Student: The target is a DNA-binding response regulator from Bacillaceae: MKVTSLEKEIIELIAHEVPNKEIAKILCYSQRNIEHQISKLFYKFGVQTRVGLIIATISMGLLDLSKIKKVI

The starting nanobody, numbered sequentially along its chain, is: EVQLVESGGGLVQPGGSLRLSCAASGSIGIILYQAWYRQAPGKGRELVAGIFLSGNQRYADSVKGRFTISRDNAKNTLYLQMNSLRPEDTAVYYCAFLIQDASTGSWRTYWGQGTLVTVSS

This is the structural model for those sequences.
């Protein structure tokens, strides 16, 4: 499973519970673009929710849970 | 409120180096993500490099191997070491911090005013 640099950034921000509005601001994208990117990630990883995405990405080694501030 | 101030821009010849600094002041909460962006005339703002609280770093492909992001957490200061500069690196460079307010838990993005880097013969 390949993820882009942008996708990796979005995943890490979601893991810290950053809302889409602020993800868009810090990454210099429209909120609509960020929502679209997140929907594509849900499809790519076969998940339905932000929680599902984070679980899948940790399971695949794309996120290191030990380095994330408490999220859940 | 947080204020970010960039410094270190200037005129440099191709192949040269510059080091940018971005100092944060004010009520600094938890800083999750710090990044450098740049905007060339007539173009959109693009990511140059970013660093997460975890230490994870990201670089634009065009600057990998030439630029290094770093920080001094004690001083709430972000740095960008730019080596092997090229004319296409000419832009206004902005820093941005994503900060969580400790009292409310709210996330907010802060931007600096920008510092001009000109790479020309």
């Amino acid at each position: 499973m390949k993820v882009t640099s942008l996708e990796k950034e979005i995943i890490e921000l979601i893991a810290h519970e950053v809302p889409n509005k602020e993800i868009a601001k810090i990454l210099c994208y429209s909120q609509r673009n960020i929502e679209h990117q997140i929907s594509k990630l849900f499809y790519k990883f076969g998940v339905q929710t932000r929680v599902g995405l984070i679980i899948a990405t940790i399971s695949m080694g794309l996120l290191d849970l030990s380095k994330i501030k408490k999220v859940i | 409120e947080v204020q970010l101030v960039e410094s270190g821009g200037g005129l440099v010849q191709p192949g040269g180096s510059l080091r940018l600094s971005c100092a944060a002041s004010g009520s600094i909460g938890i800083i999750l993500y710090q990044a450098w962006y740049r905007q060339a005339p007539g173009k959109g703002r693009e990511l140059v490099a970013g660093i997460f609280l975890s230490g994870n770093q990201r670089y634009a492909d065009s600057v990998k191997g030439r630029f290094t992001i770093s920080r001094d957490n004690a001083k709430n200061t972000l740095y960008l070491q730019m080596n092997s500069l090229r004319p296409e690196d000419t832009a206004v460079y902005y820093c941005a911090f994503l900060i969580q307010d400790a009292s409310t838990g709210s996330w907010r993005t802060y931007w600096g005013q920008g510092t001009l880097v000109t790479v020309s013969s």

Tutor: All the structures and binding effects we discuss are computed predictions, not measurements.

Student: What does the first trial, I30F+G55D+T109V, do for the binder?

Tutor: It is favored by the calculation, and all three changes carry forward. In CDR1, Ile30 has no lasting contact, whereas Phe30 lies against target His16 and Lys69. In CDR3, Val109 gives up threonine's hydrogen bonds to target Glu22 but stays against Lys25 and Ile26. Binder position 55 remains out of contact. The added aromatic packing may help, though the trial cannot separate the changes.

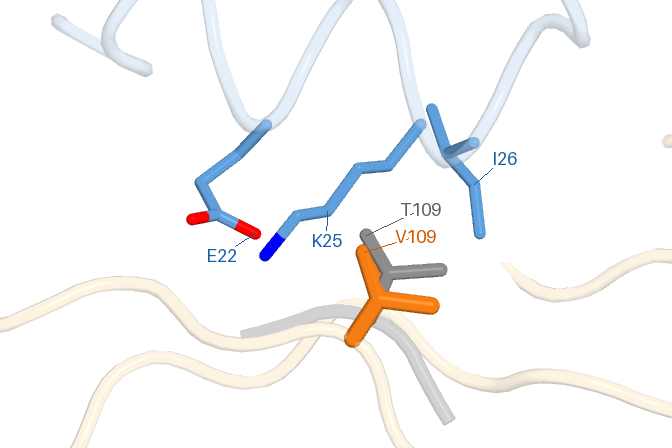
T109V beside target Glu22, Lys25 and Ile26, with the old side chain gray, the new one orange and target residues blue. These views use one predicted model apiece and draw its polar contacts as dashes; the text counts only contacts that most of the models share.

Student: What about A96I+W107T?

Tutor: The calculation disfavors it against the running best. Trp107 in CDR3 covers target His16, Val18 and Pro19, while the smaller threonine only grazes that area. Binder position 96 brushes target Ile26 either way. Losing the broad indole ring is a plausible cost, and binder Phe30 also loses its packing.

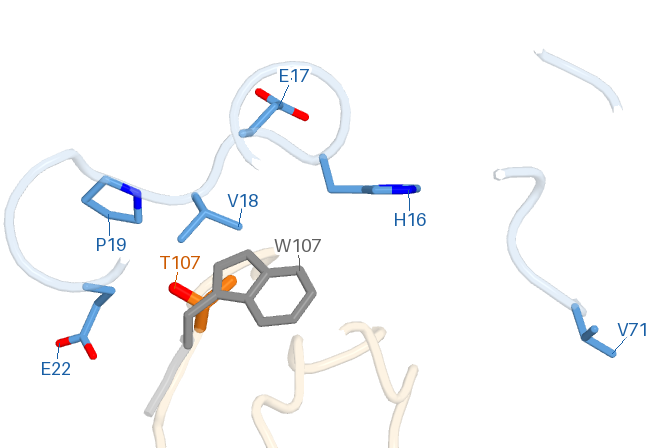
W107T with target His16, Val18, Pro19 and Glu22.

Student: How does F30H+L32H+W107E fare?

Tutor: It is strongly disfavored, and no reliable binding arrangement emerges. In the running best, binder Phe30, Leu32 and Trp107 all gather around target His16. Making all three more polar probably dismantles that hydrophobic cover.

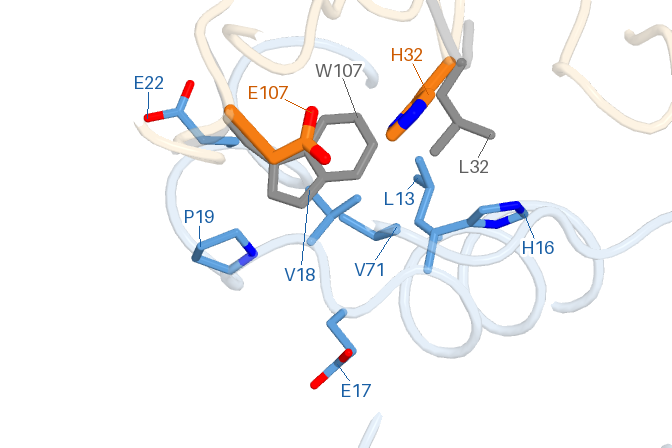
W107E and L32H, overlaid on the earlier design's pose, near target Leu13, His16, Val18 and Pro19.

Student: And Y33V+S54K+L98I?

Tutor: The calculation strongly disfavors this too, leaving the binder's placement uncertain. Tyr33 in CDR1 normally hydrogen-bonds to target Glu9 and meets Ile26 and Leu27. Ser54 in CDR2 hydrogen-bonds to target Glu12, and Leu98 in CDR3 rests on target Val18 and Ile26. Valine lacks tyrosine's reach and hydroxyl, lysine brings positive charge near target Lys67, and isoleucine branches differently from leucine. Any of these could contribute.

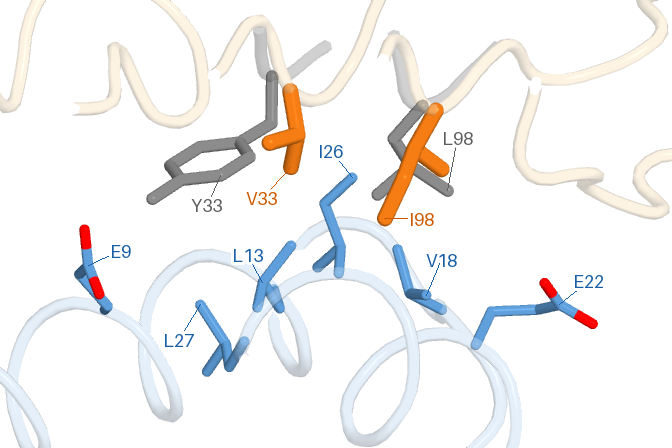
L98I and Y33V, overlaid on the earlier design's pose, with target Glu9, Val18, Ile26 and Leu27.

Student: What happens with L32M alone?

Tutor: It is disfavored. Methionine keeps leucine's contact with target His16 and also reaches Glu12 and Leu13. However, neighboring binder Tyr33 loses its hydrogen bond to target Glu9 and its contact with Leu27. The longer chain seems to gain its own contacts at a neighbor's expense.

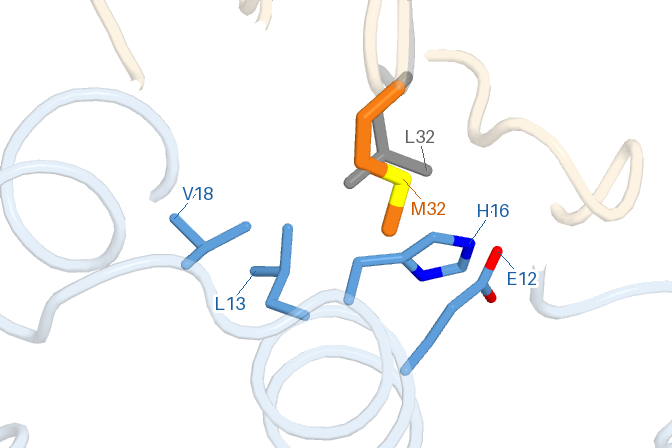
L32M beside target Glu12, Leu13, His16 and Val18.

Student: And L98T?

Tutor: That single change is strongly disfavored by the calculation. Threonine still meets target Ile26 but no longer reaches Val18, and binder Tyr33 again loses its hydrogen bond to target Glu9. A short, polar side chain appears poorly suited to bridging two hydrophobic residues.

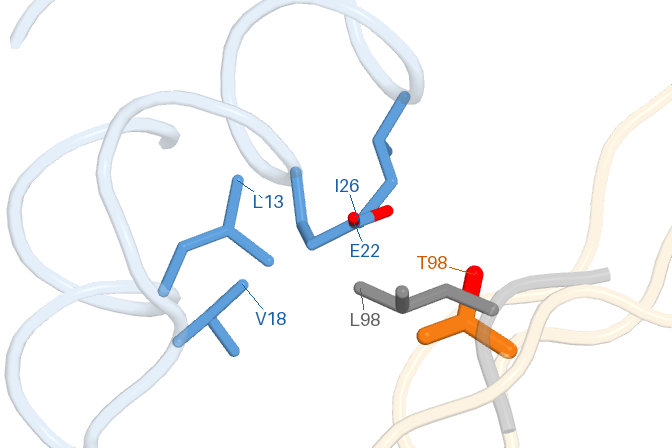
L98T among target Leu13, Val18, Glu22 and Ile26.

Student: What does L98R do at the same position?

Tutor: It is also strongly disfavored, with no dependable model of the complex. Arginine has plenty of length, but it would bring bulk and charge to where leucine meets target Val18 and Ile26. Together with threonine, it suggests this site needs a nonpolar side chain that fits.

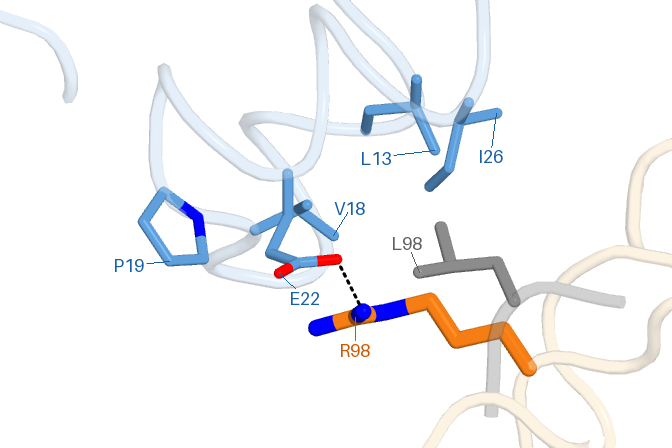
L98R with target Val18, Pro19, Glu22 and Ile26.

Student: How about L32F+S54N+R58H?

Tutor: The calculation disfavors it by a wide margin and cannot place the binder with confidence. Arg58 in CDR2 ordinarily lies along target Ser5 and Leu6 and forms a salt bridge with Glu9, which a shorter, mostly neutral histidine would struggle to replace. The other changes add bulk near target His16 and Glu12, so the cause may be shared.

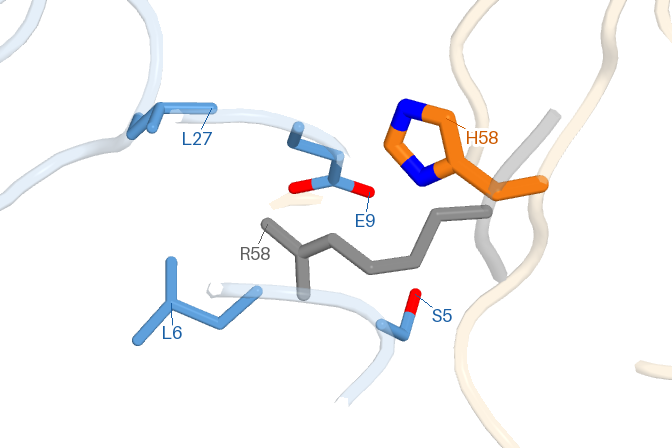
R58H near target Ser5, Leu6, Glu9 and Leu27.

Student: What comes of L32Y+L98F?

Tutor: This pair is strongly disfavored, and its docking is unresolved. Both binder leucines become larger aromatics, one at target His16 and the other at target Val18 and Ile26. Crowding is a reasonable guess, since a rigid ring may not fit where a leucine does.

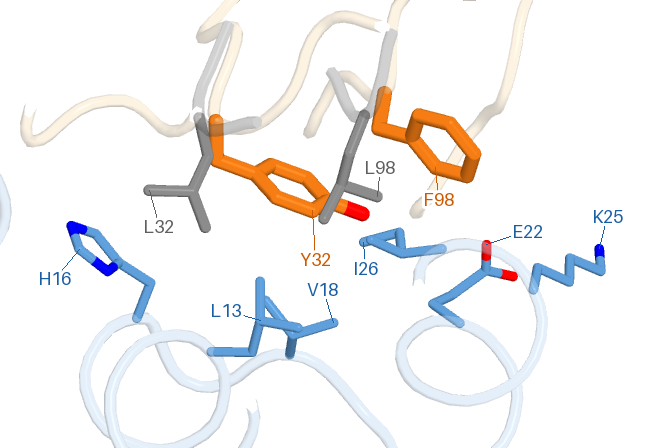
L32Y and L98F with target Leu13, His16, Val18 and Ile26.

Student: And R58H+A96Y+V109D?

Tutor: It is heavily disfavored, again without a trustworthy complex. The binder loses the arginine that pairs with target Glu9 and gains a large ring where Ala96 only skims target Ile26. Aspartate also puts a charge where binder Val109 leans on target Lys25 and Ile26. Each is a possible liability.

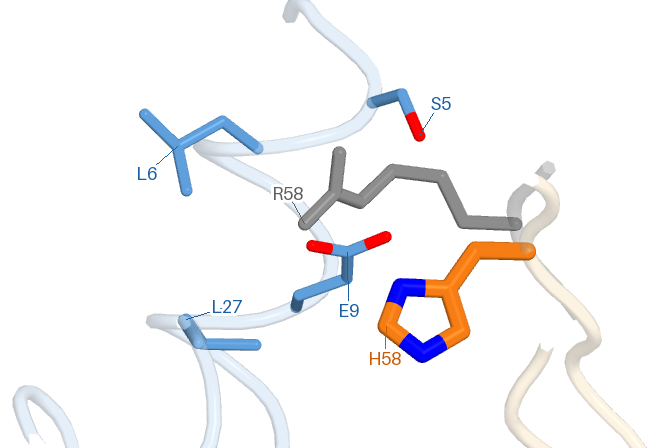
R58H alongside target Ser5, Leu6, Glu9 and Leu27.

Student: What about L32I+F52K+S54Y?

Tutor: The calculation rates it about level, so the running best stays. Binder Ile32 touches target Leu13 and His16. In CDR2, Lys52 trades some of phenylalanine's packing for salt bridges to target Glu9 and Glu12, while Tyr54 keeps contact with target Lys67 but loses serine's hydrogen bond to Glu12. Gains and losses may cancel, or each may be small.

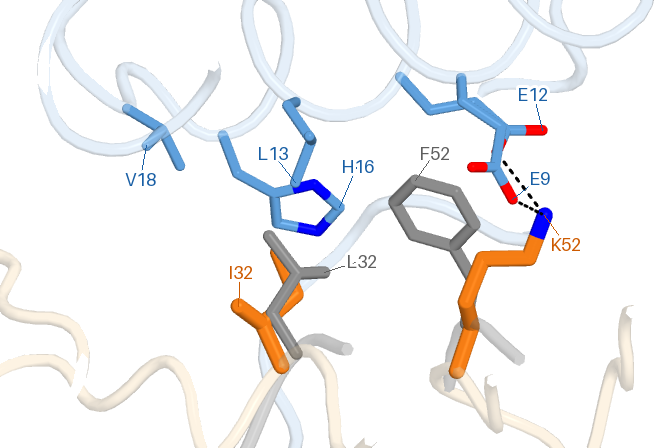
F52K and L32I with target Glu9, Glu12, Leu13 and His16.

Student: How does L32N+Q100V turn out?

Tutor: It is strongly disfavored, and the prediction settles on no clear binding mode. Gln100 in CDR3 has no persistent target contact, so suspicion falls on the polar asparagine replacing binder Leu32 against target His16. An effect of valine on the loop's shape remains possible.

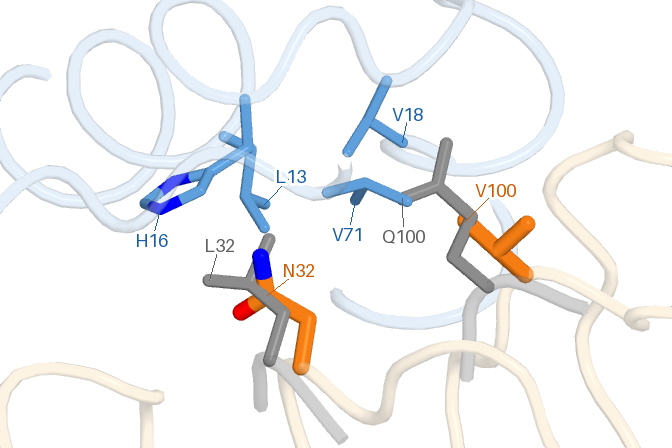
L32N and Q100V with target Leu13, His16, Val18 and Val71.

Student: And F52L by itself?

Tutor: The calculation favors it, and it joins the running best. Leucine stays against target Glu9 and Glu12 but drops phenylalanine's contact with Leu13. Meanwhile, binder Leu32 picks up target Leu13, and framework Leu47 meets target Leu27. The smaller side chain may let the surrounding surfaces settle together.

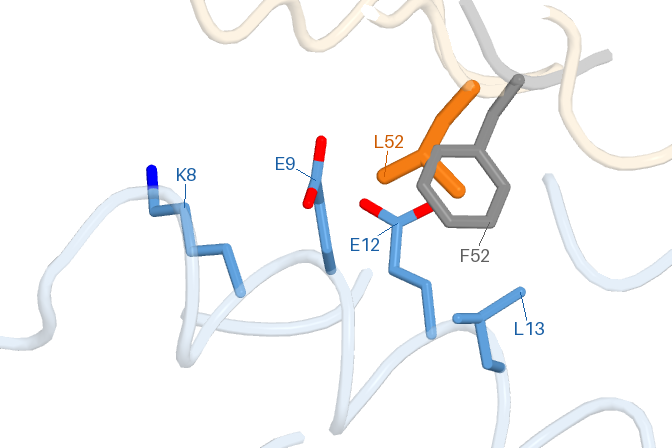
F52L beside target Lys8, Glu9, Glu12 and Leu13.

Student: What does N56F do on that background?

Tutor: It makes essentially no difference and is not kept. Asn56 in CDR2 hardly reaches target Lys8 and Glu12, whereas phenylalanine lies against target Ser5, Lys8 and Glu9. The contacts alone do not explain why this extra packing brings no predicted benefit.

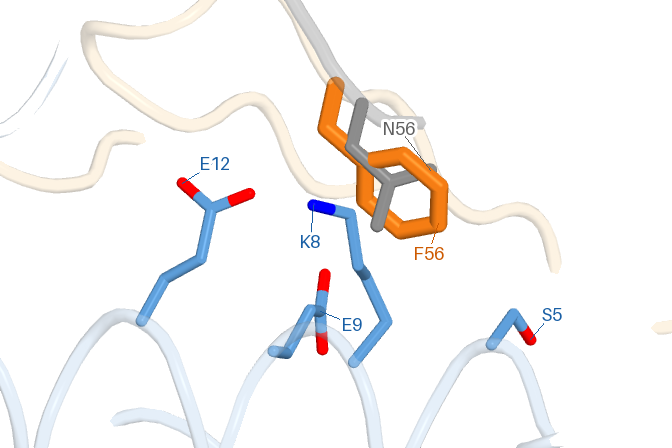
N56F near target Ser5, Lys8, Glu9 and Glu12.

Student: How about R58Q+L98V?

Tutor: That combination is strongly disfavored by the calculation, with no convincing placement. Glutamine cannot form arginine's salt bridge to target Glu9, and valine has less reach than leucine toward target Val18 and Ile26. Two separate anchors are probably weakened together.

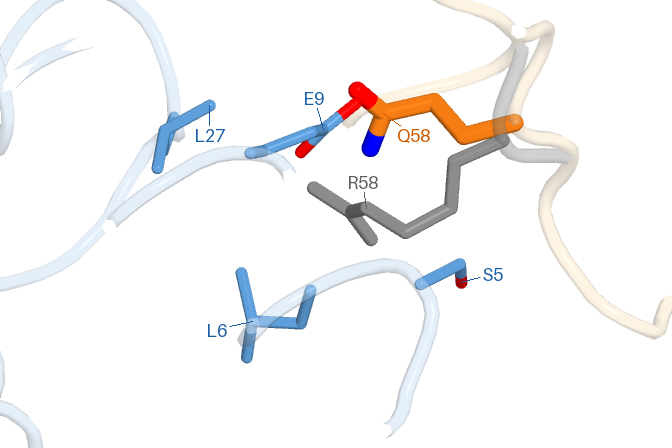
R58Q, overlaid on the earlier design's pose, with target Ser5, Leu6, Glu9 and Leu27.

Student: And R58F+F97L+R108N?

Tutor: It is disfavored. Binder Phe58 preserves the packing against target Ser5, Leu6 and Glu9, but the salt bridge disappears. CDR3 positions 97 and 108 remain marginal contacts, although binder Trp107 loses a hydrogen bond to the backbone of target His16. Charge at binder position 58 may matter beyond packing, but the CDR3 changes could also be responsible.

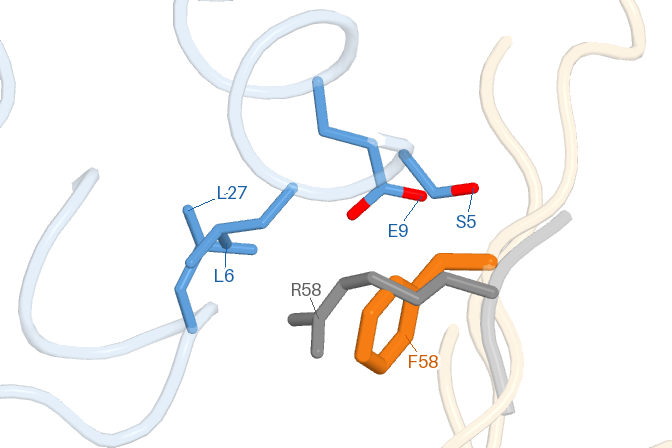
R58F beside target Ser5, Leu6, Glu9 and Leu27.

Student: What happens with L32Y+G50R+R58F?

Tutor: The calculation strongly disfavors it. Arg50 in CDR2 makes a salt bridge to target Glu9 that glycine cannot, but binder Phe58 loses that pairing and only grazes the target. Binder Tyr32 retains leucine's contacts with target Leu13 and His16, while binder Phe30, Tyr37 and Leu47 lose packing on target His16, Ile26 and Leu27, respectively. The added bulk may disturb the fit across the interface.

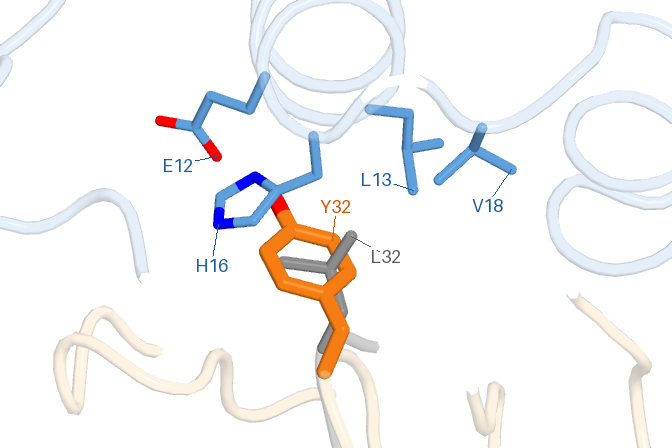
L32Y with target Glu12, Leu13, His16 and Val18.

Student: What about L53A+N56R?

Tutor: It is favored by the calculation and becomes the running best. Where asparagine makes only glancing contact, binder Arg56 forms a salt bridge with target Glu12 and lies against Lys8, despite their like charges. Binder Ala53 gives up leucine's faint contact with target Lys69, and binder Tyr33 gains target Leu13. Since phenylalanine at position 56 brings no gain, charge pairing is an appealing explanation, though the alanine may contribute.

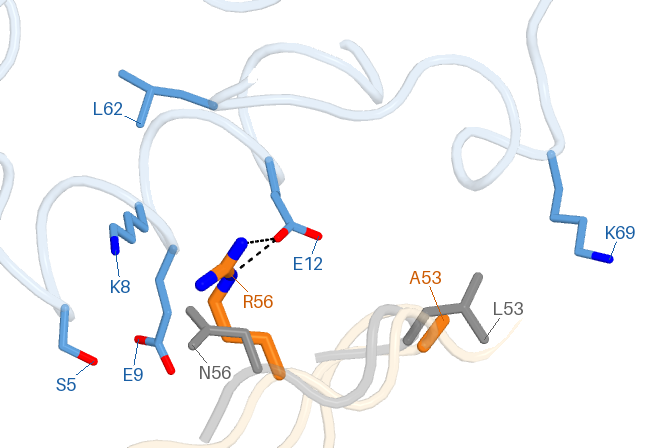
N56R and L53A with target Lys8, Glu9, Glu12 and Lys69.

Student: Which design comes out best overall?

Tutor: The one carrying I30F+F52L+L53A+G55D+N56R+T109V. It is strongly favored over the start, and its interface is predicted with confidence. Its sequence is: EVQLVESGGGLVQPGGSLRLSCAASGSIGFILYQAWYRQAPGKGRELVAGILASDRQRYADSVKGRFTISRDNAKNTLYLQMNSLRPEDTAVYYCAFLIQDASTGSWRVYWGQGTLVTVSS

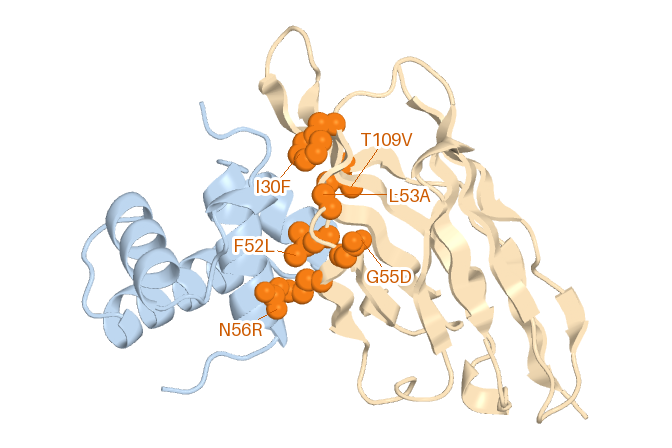
The whole final complex, with the target pale blue, the binder pale orange and side chains that differ from the start as orange spheres.

Student: So what does this target want from a binder?

Tutor: The predictions favor closely fitted hydrophobic packing beside polar partners for two glutamates. Binder Leu98 spans target Val18 and Ile26, and binder Leu32 meets target Leu13 and His16. Single changes support leucine at both, although Ile32 is tolerated in one combination. The binder's aromatic Phe30 and Trp107 flank target His16, while its Val109 and framework Tyr37 cover target Ile26.

Target Glu9 takes a hydrogen bond from binder Tyr33 and a salt bridge from Arg58. Target Glu12 gets the same pairing from binder Ser54 and Arg56. Against both glutamates, binder position 52 does better with leucine than with phenylalanine.

The predictions argue against polar or charged residues at binder position 98 and methionine at 32. With less certainty, because those changes come in groups, they also discourage aromatic or polar residues at 32, shrinking Tyr33 or Trp107, and removing Arg58. Extra contacts alone are not enough, especially when they cost the neighboring residues theirs.